The target is the glutaredoxin-like domain (DUF836) from Corynebacterium kutscheri: MQHIVELMVRETCGSCKRIAEQIRPVIKQYNAIFIIRDVDLDPALSSEFGDRVPVIVVDGEEFACWEVDNNELAQALL

The starting binder is an antibody Fv: VH: EVQLVQSGPELKKPGASVKVSCKASGYSFDGDIMNWVRQAPGQGLEWMGWIIVLNDEKTYADDFKGRFVFSLDTSVSTAYLQISSLKAEDTAVYYCERISEETNWGQGTLVTVSS VL: DIQVTQSPSSLSASVGDRVTITCITSTDFLNELNWYQQKPGKVPKLLISGNDSLEPGVPSRFSGSGSGTDFTLTISSLQPEDVATYYCLQMGILPSTFGQGTKVEIK

Backbone model:
């Protein structure tokens, strides 16, 4: 079964690029769909995630914010 | 073999609606993304948006918010593009594109809007 | 939306020439570009994904490079069958945006 990983970001977020690059290899290894969403382009995303970016969402459920452990992410993508 | 087969060409008058279908075969229609791409005659490609098949989540480019609606019928492995209140400038070829581990394109559907 | 400026809009070159097509994005934030080839009367075909990953079956004379805002498709030795319009597509952050296209012709 293919998984969907969403990363909630905003352009002013200093760590969002680092987190995106950190998790990309794990997502690629497990053939998951990777989607990066700019929360400032969607009022609902801005309301839910804007104060807490970067946020990693796996299959519609929040997995982590600010930092992520690649081994834990890999387990979620099994 | 993965195939995306789109519905045939349409000739419509301004103000009408059209529904373009994109039927997938050769894989399980459950884990990929379906892009929609427009190409007006003699013009370049325009990304219209996409639909995530797994959860029916849609994203539209700004120019395609409103009259353009993506949908799915997973029981027949088909994605749809519906365009309402057709205008002459909607005349174009409309493509579906599957994004998964590999990419596949539909053959395109010409929609002509003429009075 | 992220803007993508593709250049040149057209070019004419001889068989064997090195051809370079450039896409410049309006932001350097998390860009990833795909490159597509569309031959006259045909559907588009993906050549390069993820800036620089050559798709299966695509001749090795095609290559992609770039990061930040500046991205390049290179044809190291132009062949007659490479007559087409080439497009970049920014895929890093939604919504995605195509470049305007580059029409490549043989002199």
């Amino acid at each position: 079964m293919q998984h969907i990983v969403e990363l909630m970001v905003r352009e002013t977020c200093g760590s969002c690029k680092r987190i995106a690059e950190q998790i990309r290899p794990v997502i690629k290894q497990y053939n998951a769909i990777f989607i990066i969403r700019d929360v400032d382009l969607d009022p609902a995303l801005s309301s839910e995630f804007g104060d807490r970016v970067p946020v990693i969402v796996v299959d519609g459920e929040e997995f982590a914010c600010w930092e992520v452990d690649n081994n834990e992410l890999a387990q979620a993508l099994l | 073999e993965v195939q995306l087969v789109q519905s045939g060409p349409e000739l419509k008058k301004p103000g009408a609606s059209v529904k373009v279908s994109c039927k997938a075969s050769g894989y399980s229609f459950d884990g990929d993304i379906m892009n929609w791409v427009r190409q007006a005659p003699g013009q370049g490609l325009e990304w219209m948006g996409w639909i995530i098949v797994l959860n029916d989540e849609k994203t539209y480019a700004d120019d395609f918010k409103g009259r353009f609606v993506f949908s799915l019928d997973t029981s027949v492995s088909t994605a749809y593009l519906q365009i309402s209140s057709l205008k002459a400038e909607d005349t174009a070829v409309y493509y579906c594109e599957r994004i998964s581990e590999e990419t596949n394109w539909g053959q395109g559907t010409l929609v002509t809007v003429s009075s | 939306d992220i803007q993508v400026t593709q250049s040149p809009s057209s070019l004419s070159a001889s068989v064997g020439d090195r051809v370079t097509i450039t896409c410049i994005t309006s932001t350097d934030f998390l860009n990833e570009l795909n490159w597509y080839q569309q031959k006259p009367g045909k559907v588009p075909k993906l050549l390069i994904s993820g800036n620089d990953s050559l798709e299966p079956g695509v001749p090795s004379r095609f290559s992609g490079s770039g990061s930040g805002t500046d991205f390049t498709l290179t044809i190291s030795s132009l062949q007659p069958e490479d007559v087409a319009t080439y497009y970049c597509l920014q895929m890093g952050i939604l919504p995605s945006t195509f470049g305007q296209g580059t029409k490549v012709e043989i002199k």

The site centres on the target strand from Ile33 to Asp38. The heavy chain meets target Ile4, Ile33, Ile35 and the charged pair Glu6 and Arg37, while the light chain covers target Val9, Ile36 and the helix bearing Cys16, Lys17, Ala20 and Arg24. Numbering is sequential along each chain and follows no antibody scheme. Nothing here is measured; every structure and effect is a prediction.

## Trial 1: heavy-chain 101, light-chain 30

The variant with heavy-chain p.Glu101Asn and light-chain p.Leu30Phe is predicted to bind no differently from the incumbent, here the starting design. The phenyl ring keeps the leucine's contacts and extends to target Val9 and Cys16. Heavy-chain Asn101 rests against target Asn31 without the former hydrogen bond, and hydrogen bonds to target Arg37 and Glu11 also go, so gains and losses may cancel. Neither replacement is kept.

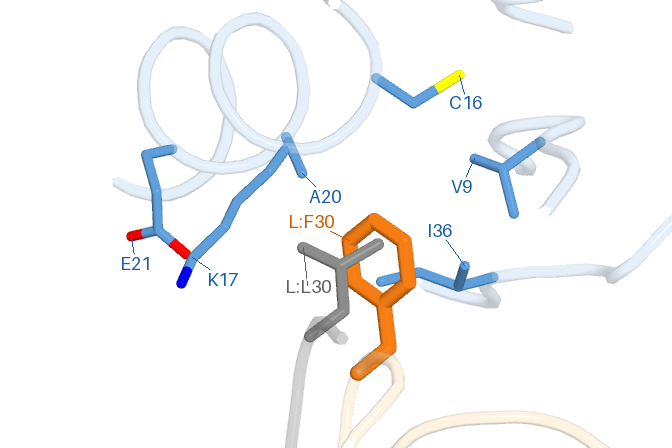
Light-chain p.Leu30Phe near target Val9, Cys16 and Ile36, with the old side chain gray, the new one orange and target residues blue. Dashes in these pictures mark polar contacts in a single prediction; the text follows the consensus of the predictions, so the two can differ.

## Trial 2: heavy-chain 52, light-chain 92

Should heavy-chain p.Ile52Leu and light-chain p.Gly92Asn be made, recognition is expected to continue essentially unaltered. Heavy-chain residue 52 shifts from target Ile35 to Ile4. Light-chain Asn92 forms a main-chain hydrogen bond with target Ile36, which the glycine only grazes, but light-chain Thr27 loses its bond to target Glu11. The incumbent stays.

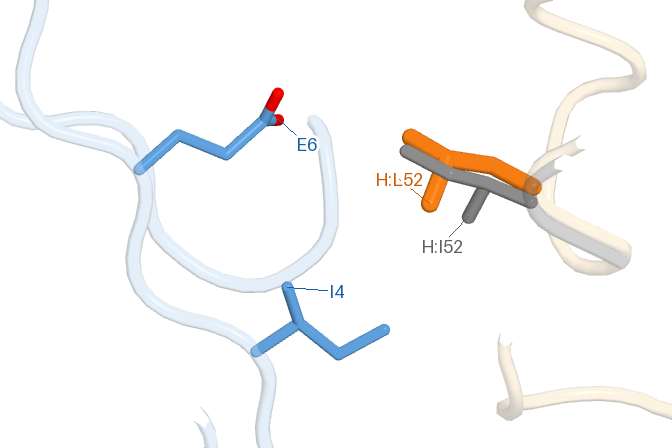
Heavy-chain p.Ile52Leu near target Ile4 and Glu6, with the old binder laid onto the new pose.

## Trial 3: heavy-chain 32 and 57

After heavy-chain p.Asp32Thr and p.Glu57Arg, the binder shows parity in predicted affinity with the incumbent. Heavy-chain Glu57 forms a salt bridge with target Arg37 while lying near the like-charged Glu6. Arginine reverses that arrangement, apparently trading one compromise for another. Heavy-chain residue 32, previously without a steady partner, merely brushes target Ile4. Both replacements are dropped.

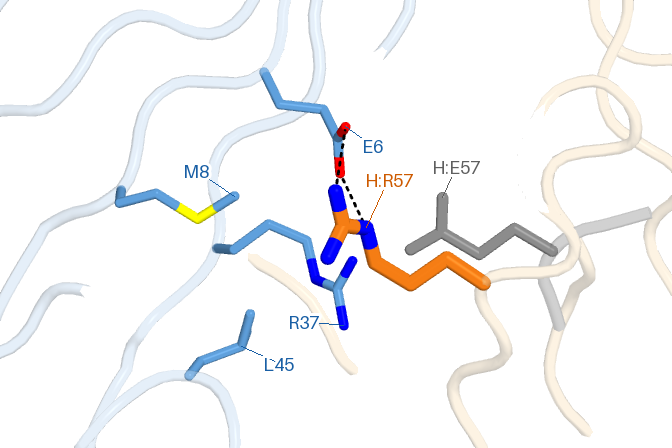
Heavy-chain p.Glu57Arg with target Glu6, Met8, Arg37 and Leu45.

## Trial 4: heavy-chain 57

Heavy-chain p.Glu57Lys, modelled against the target, gives no appreciable change in affinity and is not kept. The salt bridge moves from target Arg37 to Glu6, and the unfavourable acid pairing disappears. With both charges on offer, this patch seems to accommodate either sign.

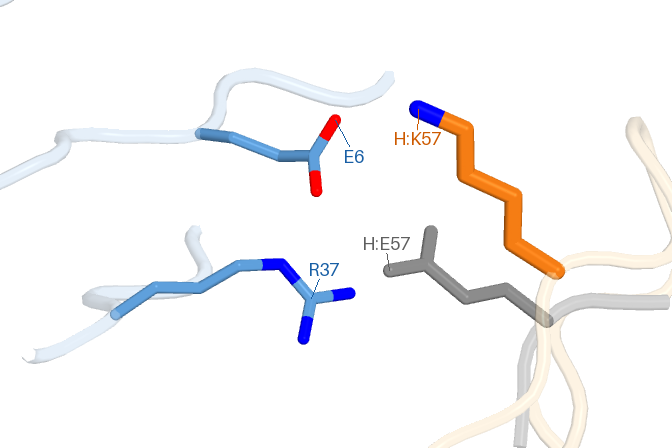
Heavy-chain p.Glu57Lys beside target Glu6 and Arg37.

## Trial 5: heavy-chain 59

The heavy-chain p.Thr59Val variant is computed to bind about as well as the incumbent, which stays. Valine has threonine's shape but no hydroxyl, so the hydrogen bond to target Arg37 goes. That bond appears to be worth little, perhaps because the arginine still has heavy-chain Glu57 as a partner.

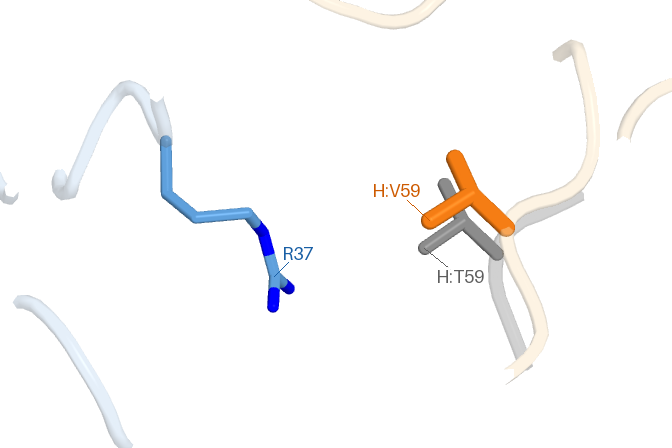
Heavy-chain p.Thr59Val beside target Arg37.

## Trial 6: heavy-chain 54 and 57

Should heavy-chain p.Leu54Tyr and p.Glu57Gln be made, predicted recognition stays much the same. The tyrosine retains contact with target Ile4, reaches Asp59 and hydrogen-bonds to the Gly60 backbone. The glutamine reduces the salt bridge with target Arg37 to a hydrogen bond. Meanwhile the light chain slips off target Cys16 and Ala20, possibly offsetting the gains. Neither replacement is retained.

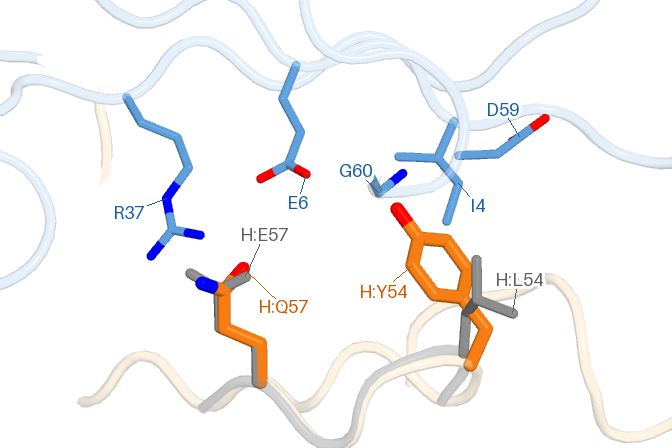
Heavy-chain p.Leu54Tyr and p.Glu57Gln near target Ile4, Arg37, Asp59 and Gly60, with the old binder laid onto the new pose.

## Trial 7: heavy-chain 57, light-chain 92

After heavy-chain p.Glu57Ser and light-chain p.Gly92Leu, expected affinity is level with the incumbent's. Unlike glycine, the leucine lies against target Phe34 and Ile36, and its backbone hydrogen-bonds to the latter. The short, neutral serine gives up the salt bridge and scarcely reaches target Arg37. One change could be masking the other, and the incumbent stands.

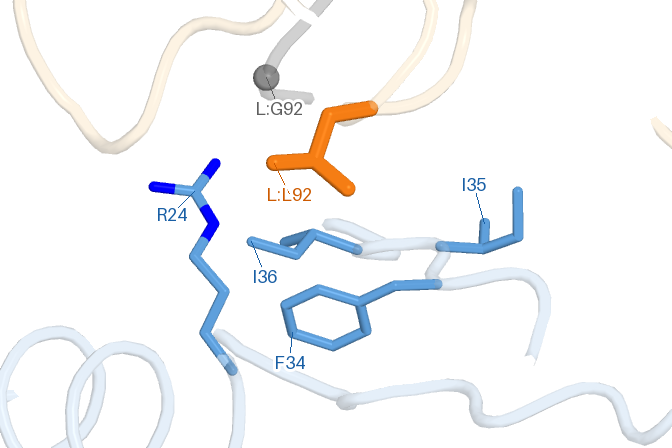
Light-chain p.Gly92Leu with target Arg24, Phe34, Ile35 and Ile36.

## Trial 8: light-chain 30 and 92

Light-chain p.Leu30Phe with p.Gly92Leu, assessed against the target, gives a predicted gain in affinity. The phenylalanine adds target Val9 to the existing contacts with Lys17, Ala20 and Ile36. Light-chain Leu92 again covers target Phe34 and Ile36 and makes the main-chain hydrogen bond. Fuller burial of this hydrophobic patch is the likely explanation, although neither replacement is tested alone. Both enter the new incumbent.

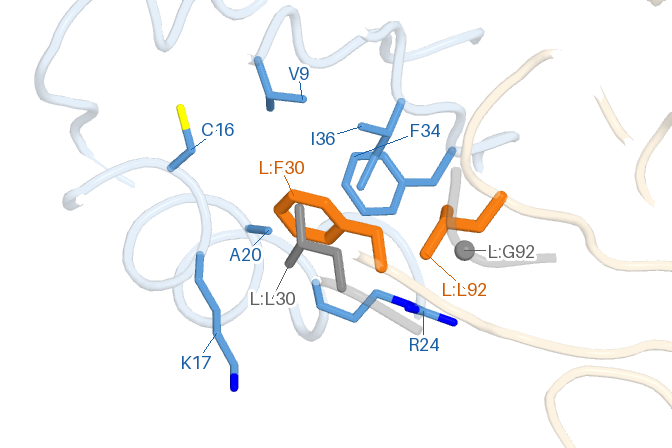
Light-chain p.Leu30Phe and p.Gly92Leu among target Val9, Lys17, Ala20, Phe34 and Ile36.

## Trial 9: heavy-chain 31 and 57

The variant with heavy-chain p.Gly31Asn and p.Glu57Asp is predicted to be a stronger binder than the incumbent. Where glycine only skims the surface, asparagine leans on target Ile4 and hydrogen-bonds to target Asp59 and the Gln2 backbone, a good use of an amide that can both donate and accept. The aspartate keeps the glutamate's charged neighbours. The contacts point to the asparagine, but the effects are not separated. Both are carried forward.

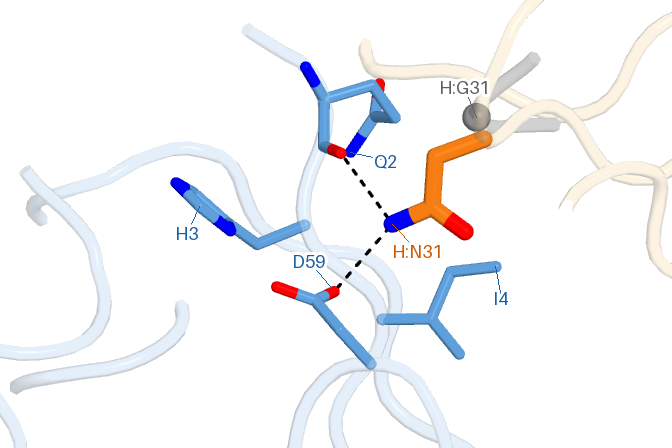
Heavy-chain p.Gly31Asn with target Gln2, His3, Ile4 and Asp59.

## Trial 10: light-chain 93

Should light-chain p.Ile93Glu be made, recognition is predicted to deteriorate. Isoleucine helps cover target Ile36, whereas glutamate abandons that contact and puts a carboxylate near target Asp38. Lost burial and charge repulsion probably both count, and the isoleucine stays.

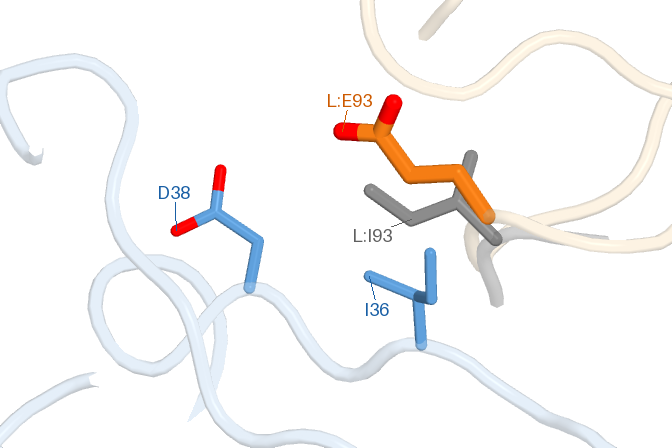
Light-chain p.Ile93Glu beside target Ile36 and Asp38.

## Trial 11: heavy-chain 52

After heavy-chain p.Ile52His, computed affinity is on a par with the incumbent's. The isoleucine now makes only glancing contact with target Ile4 and Glu6, and histidine settles more firmly on Ile4. Elsewhere, light-chain Phe29 shifts toward the target helix and heavy-chain Ser100 loses its hydrogen bond to target Gln2. Contacts seem merely redistributed, and the replacement is dropped.

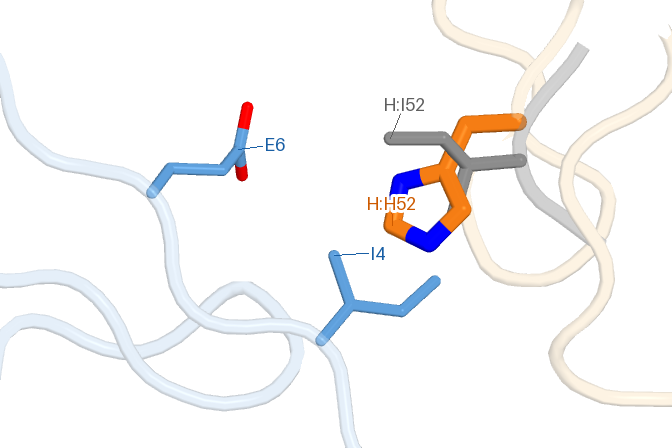
Heavy-chain p.Ile52His beside target Ile4 and Glu6.

## Trial 12: light-chain 29 and 94

Light-chain p.Phe29Lys with p.Leu94Asp, modelled against the target, gives a loss in affinity. The phenyl ring spreads over target Val9, Arg10, Glu11 and Asp38, whereas lysine hardly reaches Glu11. The aspartate keeps the backbone bond to target Ile36 but exchanges packing against Ile35 and Arg37 for a salt bridge with that arginine. The ion pair apparently cannot repay the combined loss of packing, so both are discarded.

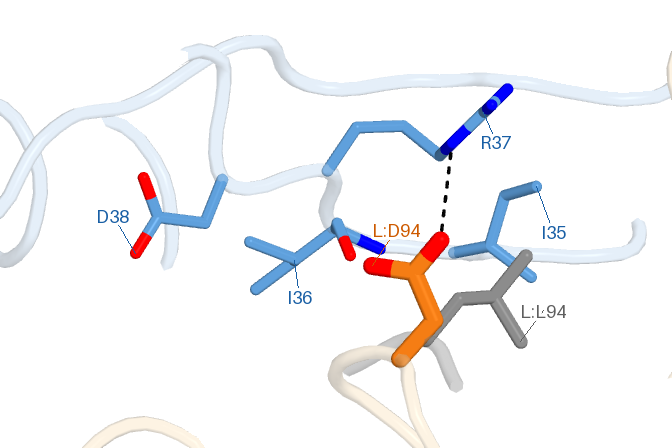
Light-chain p.Leu94Asp along target Ile35 to Asp38.

## Trial 13: light-chain 92

The light-chain p.Leu92Arg variant is predicted to be a weaker binder than the incumbent. Arginine preserves the leucine's contacts and adds a hydrogen bond to the target Phe34 backbone, while light-chain Leu94 loses touch with target Arg37. The contacts do not readily explain the result; placing a charge on a hydrophobic patch near target Arg24 may be costly. The leucine stays.

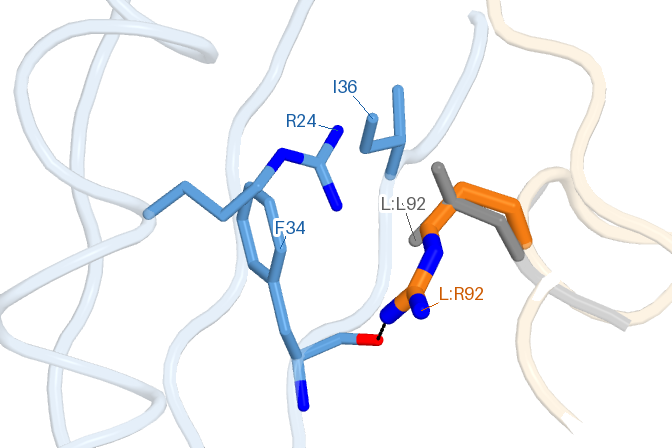
Light-chain p.Leu92Arg with target Arg24, Phe34 and Ile36.

## Trial 14: heavy-chain 57, light-chain 32

Should heavy-chain p.Asp57Glu and light-chain p.Glu32Ala be made, recognition is expected to worsen. The restored glutamate has the same partners as the aspartate, but alanine removes the salt bridge to target Arg24. That bridge is the natural suspect, although it is not isolated and heavy-chain Glu101 also loses its hydrogen bond to target Asn31. The incumbent is unchanged.

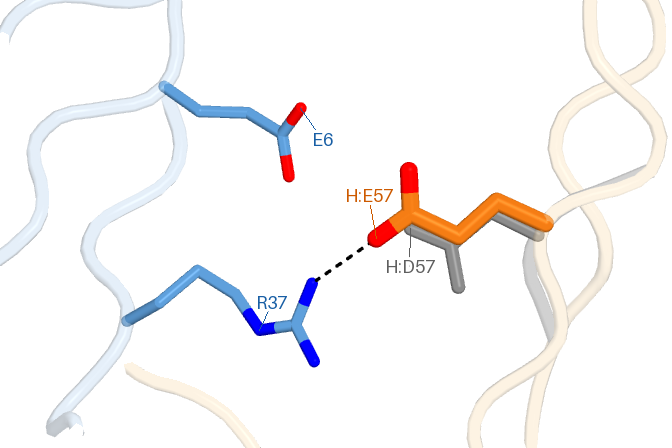
Heavy-chain p.Asp57Glu beside target Glu6 and Arg37.

## Trial 15: heavy-chain 33

After heavy-chain p.Ile33Glu, the binder shows a predicted loss in affinity relative to the incumbent. The isoleucine nestles among target Ile4, Ile33 and Ile35, of which glutamate retains only Ile33. Heavy-chain Asn31 also loses its hold on target Gln2, Ile4 and Asp59. A carboxylate probably suits this nonpolar cluster poorly and unsettles the loop, and it is not kept.

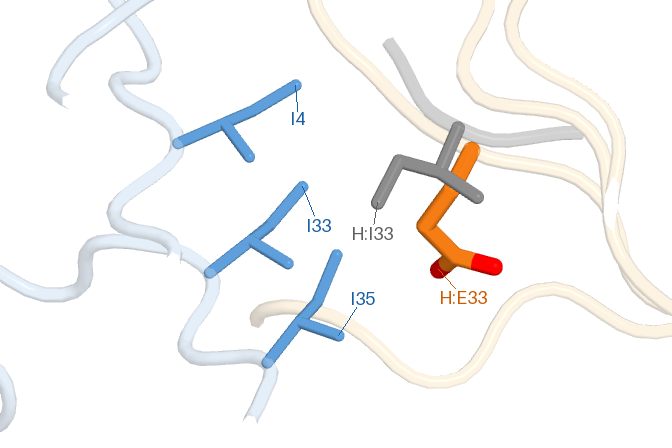
Heavy-chain p.Ile33Glu among target Ile4, Ile33 and Ile35.

## Trial 16: light-chain 93 and 95

Light-chain p.Ile93Met with p.Pro95Phe, assessed against the target, gives a large predicted loss in affinity. The phenylalanine engages target Leu41, which proline only brushes. The methionine shifts its packing from target Ile36 to Arg37 and takes over the backbone bond to Ile36 from light-chain Leu92, which comes away from target Phe34 and Ile36. Removing the proline's restraint may reshape the loop, but either replacement could be responsible. Both are rejected.

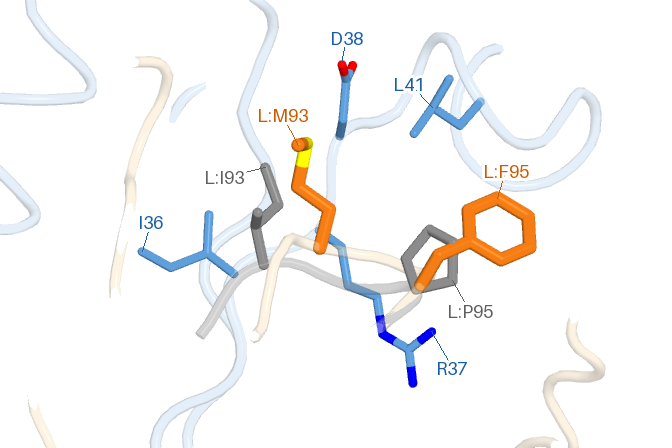
Light-chain p.Ile93Met and p.Pro95Phe with target Ile36, Arg37, Asp38 and Leu41.

## Trial 17: heavy-chain 100

The heavy-chain p.Ser100Asn variant is computed to bind more weakly than the incumbent. Serine hydrogen-bonds to target Gln2, whereas asparagine simply rests against it, and neighbouring heavy-chain Glu101 loses its bond to target Asn31. The small hydroxyl seems to fit this polar corner better, and it stays.

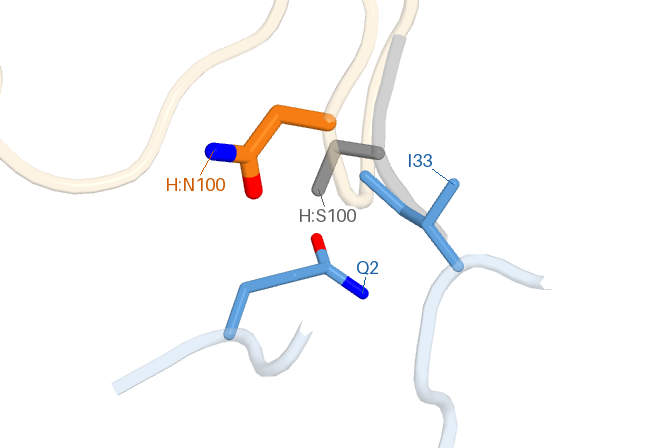
Heavy-chain p.Ser100Asn beside target Gln2 and Ile33.

## Trial 18: light-chain 31

Should light-chain p.Asn31Val be made, recognition is predicted to improve. Neither side chain has a steady target contact, and light-chain Leu94 loses its packing against target Arg37, so the contacts do not explain the gain. Valine might favour a loop conformation that positions its light-chain neighbours Phe30 and Glu32. It joins the incumbent.

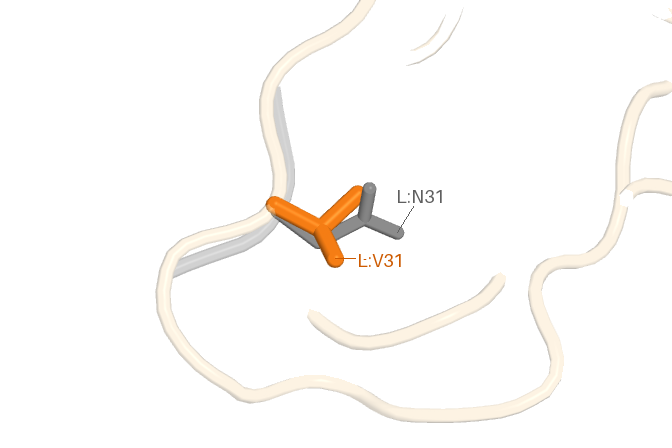
Light-chain p.Asn31Val, with no target residue close enough to be drawn.

## The final design and what the target wants

The best design overall is: VH: EVQLVQSGPELKKPGASVKVSCKASGYSFDNDIMNWVRQAPGQGLEWMGWIIVLNDDKTYADDFKGRFVFSLDTSVSTAYLQISSLKAEDTAVYYCERISEETNWGQGTLVTVSS VL: DIQVTQSPSSLSASVGDRVTITCITSTDFFVELNWYQQKPGKVPKLLISGNDSLEPGVPSRFSGSGSGTDFTLTISSLQPEDVATYYCLQMLILPSTFGQGTKVEIK

It carries heavy-chain p.Gly31Asn and p.Glu57Asp with light-chain p.Leu30Phe, p.Asn31Val and p.Gly92Leu. It is predicted to bind far better than the starting design, and its interface is modelled with confidence.

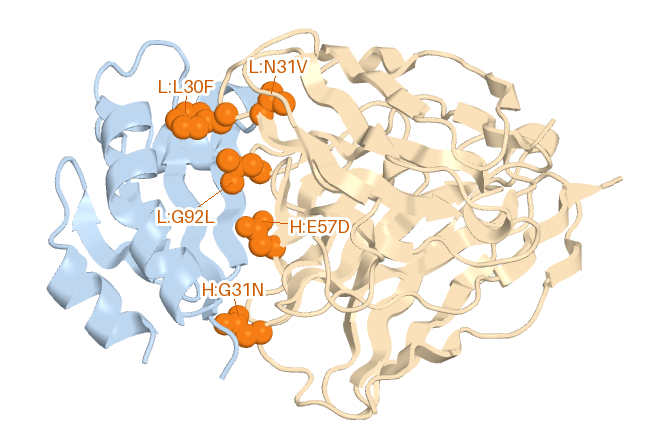
The final complex, with the target pale blue, the binder pale orange and side chains that differ from the start as orange spheres.

The predictions favour hydrophobic cover on both sides of the target's Ile33 to Asp38 strand. Light-chain Phe30, Leu92 and Ile93 surround target Ile36, with backbone hydrogen bonds from light-chain Leu92 and Leu94, while heavy-chain Ile33 and Trp50 cover the cluster of target Ile4, Ile33 and Ile35.

Around that core they favour well-fitted polar groups: serine at heavy-chain 100 for target Gln2 and, on the evidence of paired replacements, asparagine at heavy-chain 31 and an acid at light-chain 32 facing target Arg24. Valine is preferred to asparagine at light-chain 31, presumably for an indirect reason. Heavy-chain 52, 57 and 59 appear tolerant.

The predictions argue against charged side chains at heavy-chain 33 and light-chain 92 and 93, or at light-chain 29 and 94 together. They most strongly disfavour combining methionine at light-chain 93 with phenylalanine at 95, which lifts light-chain Leu92 off the target strand.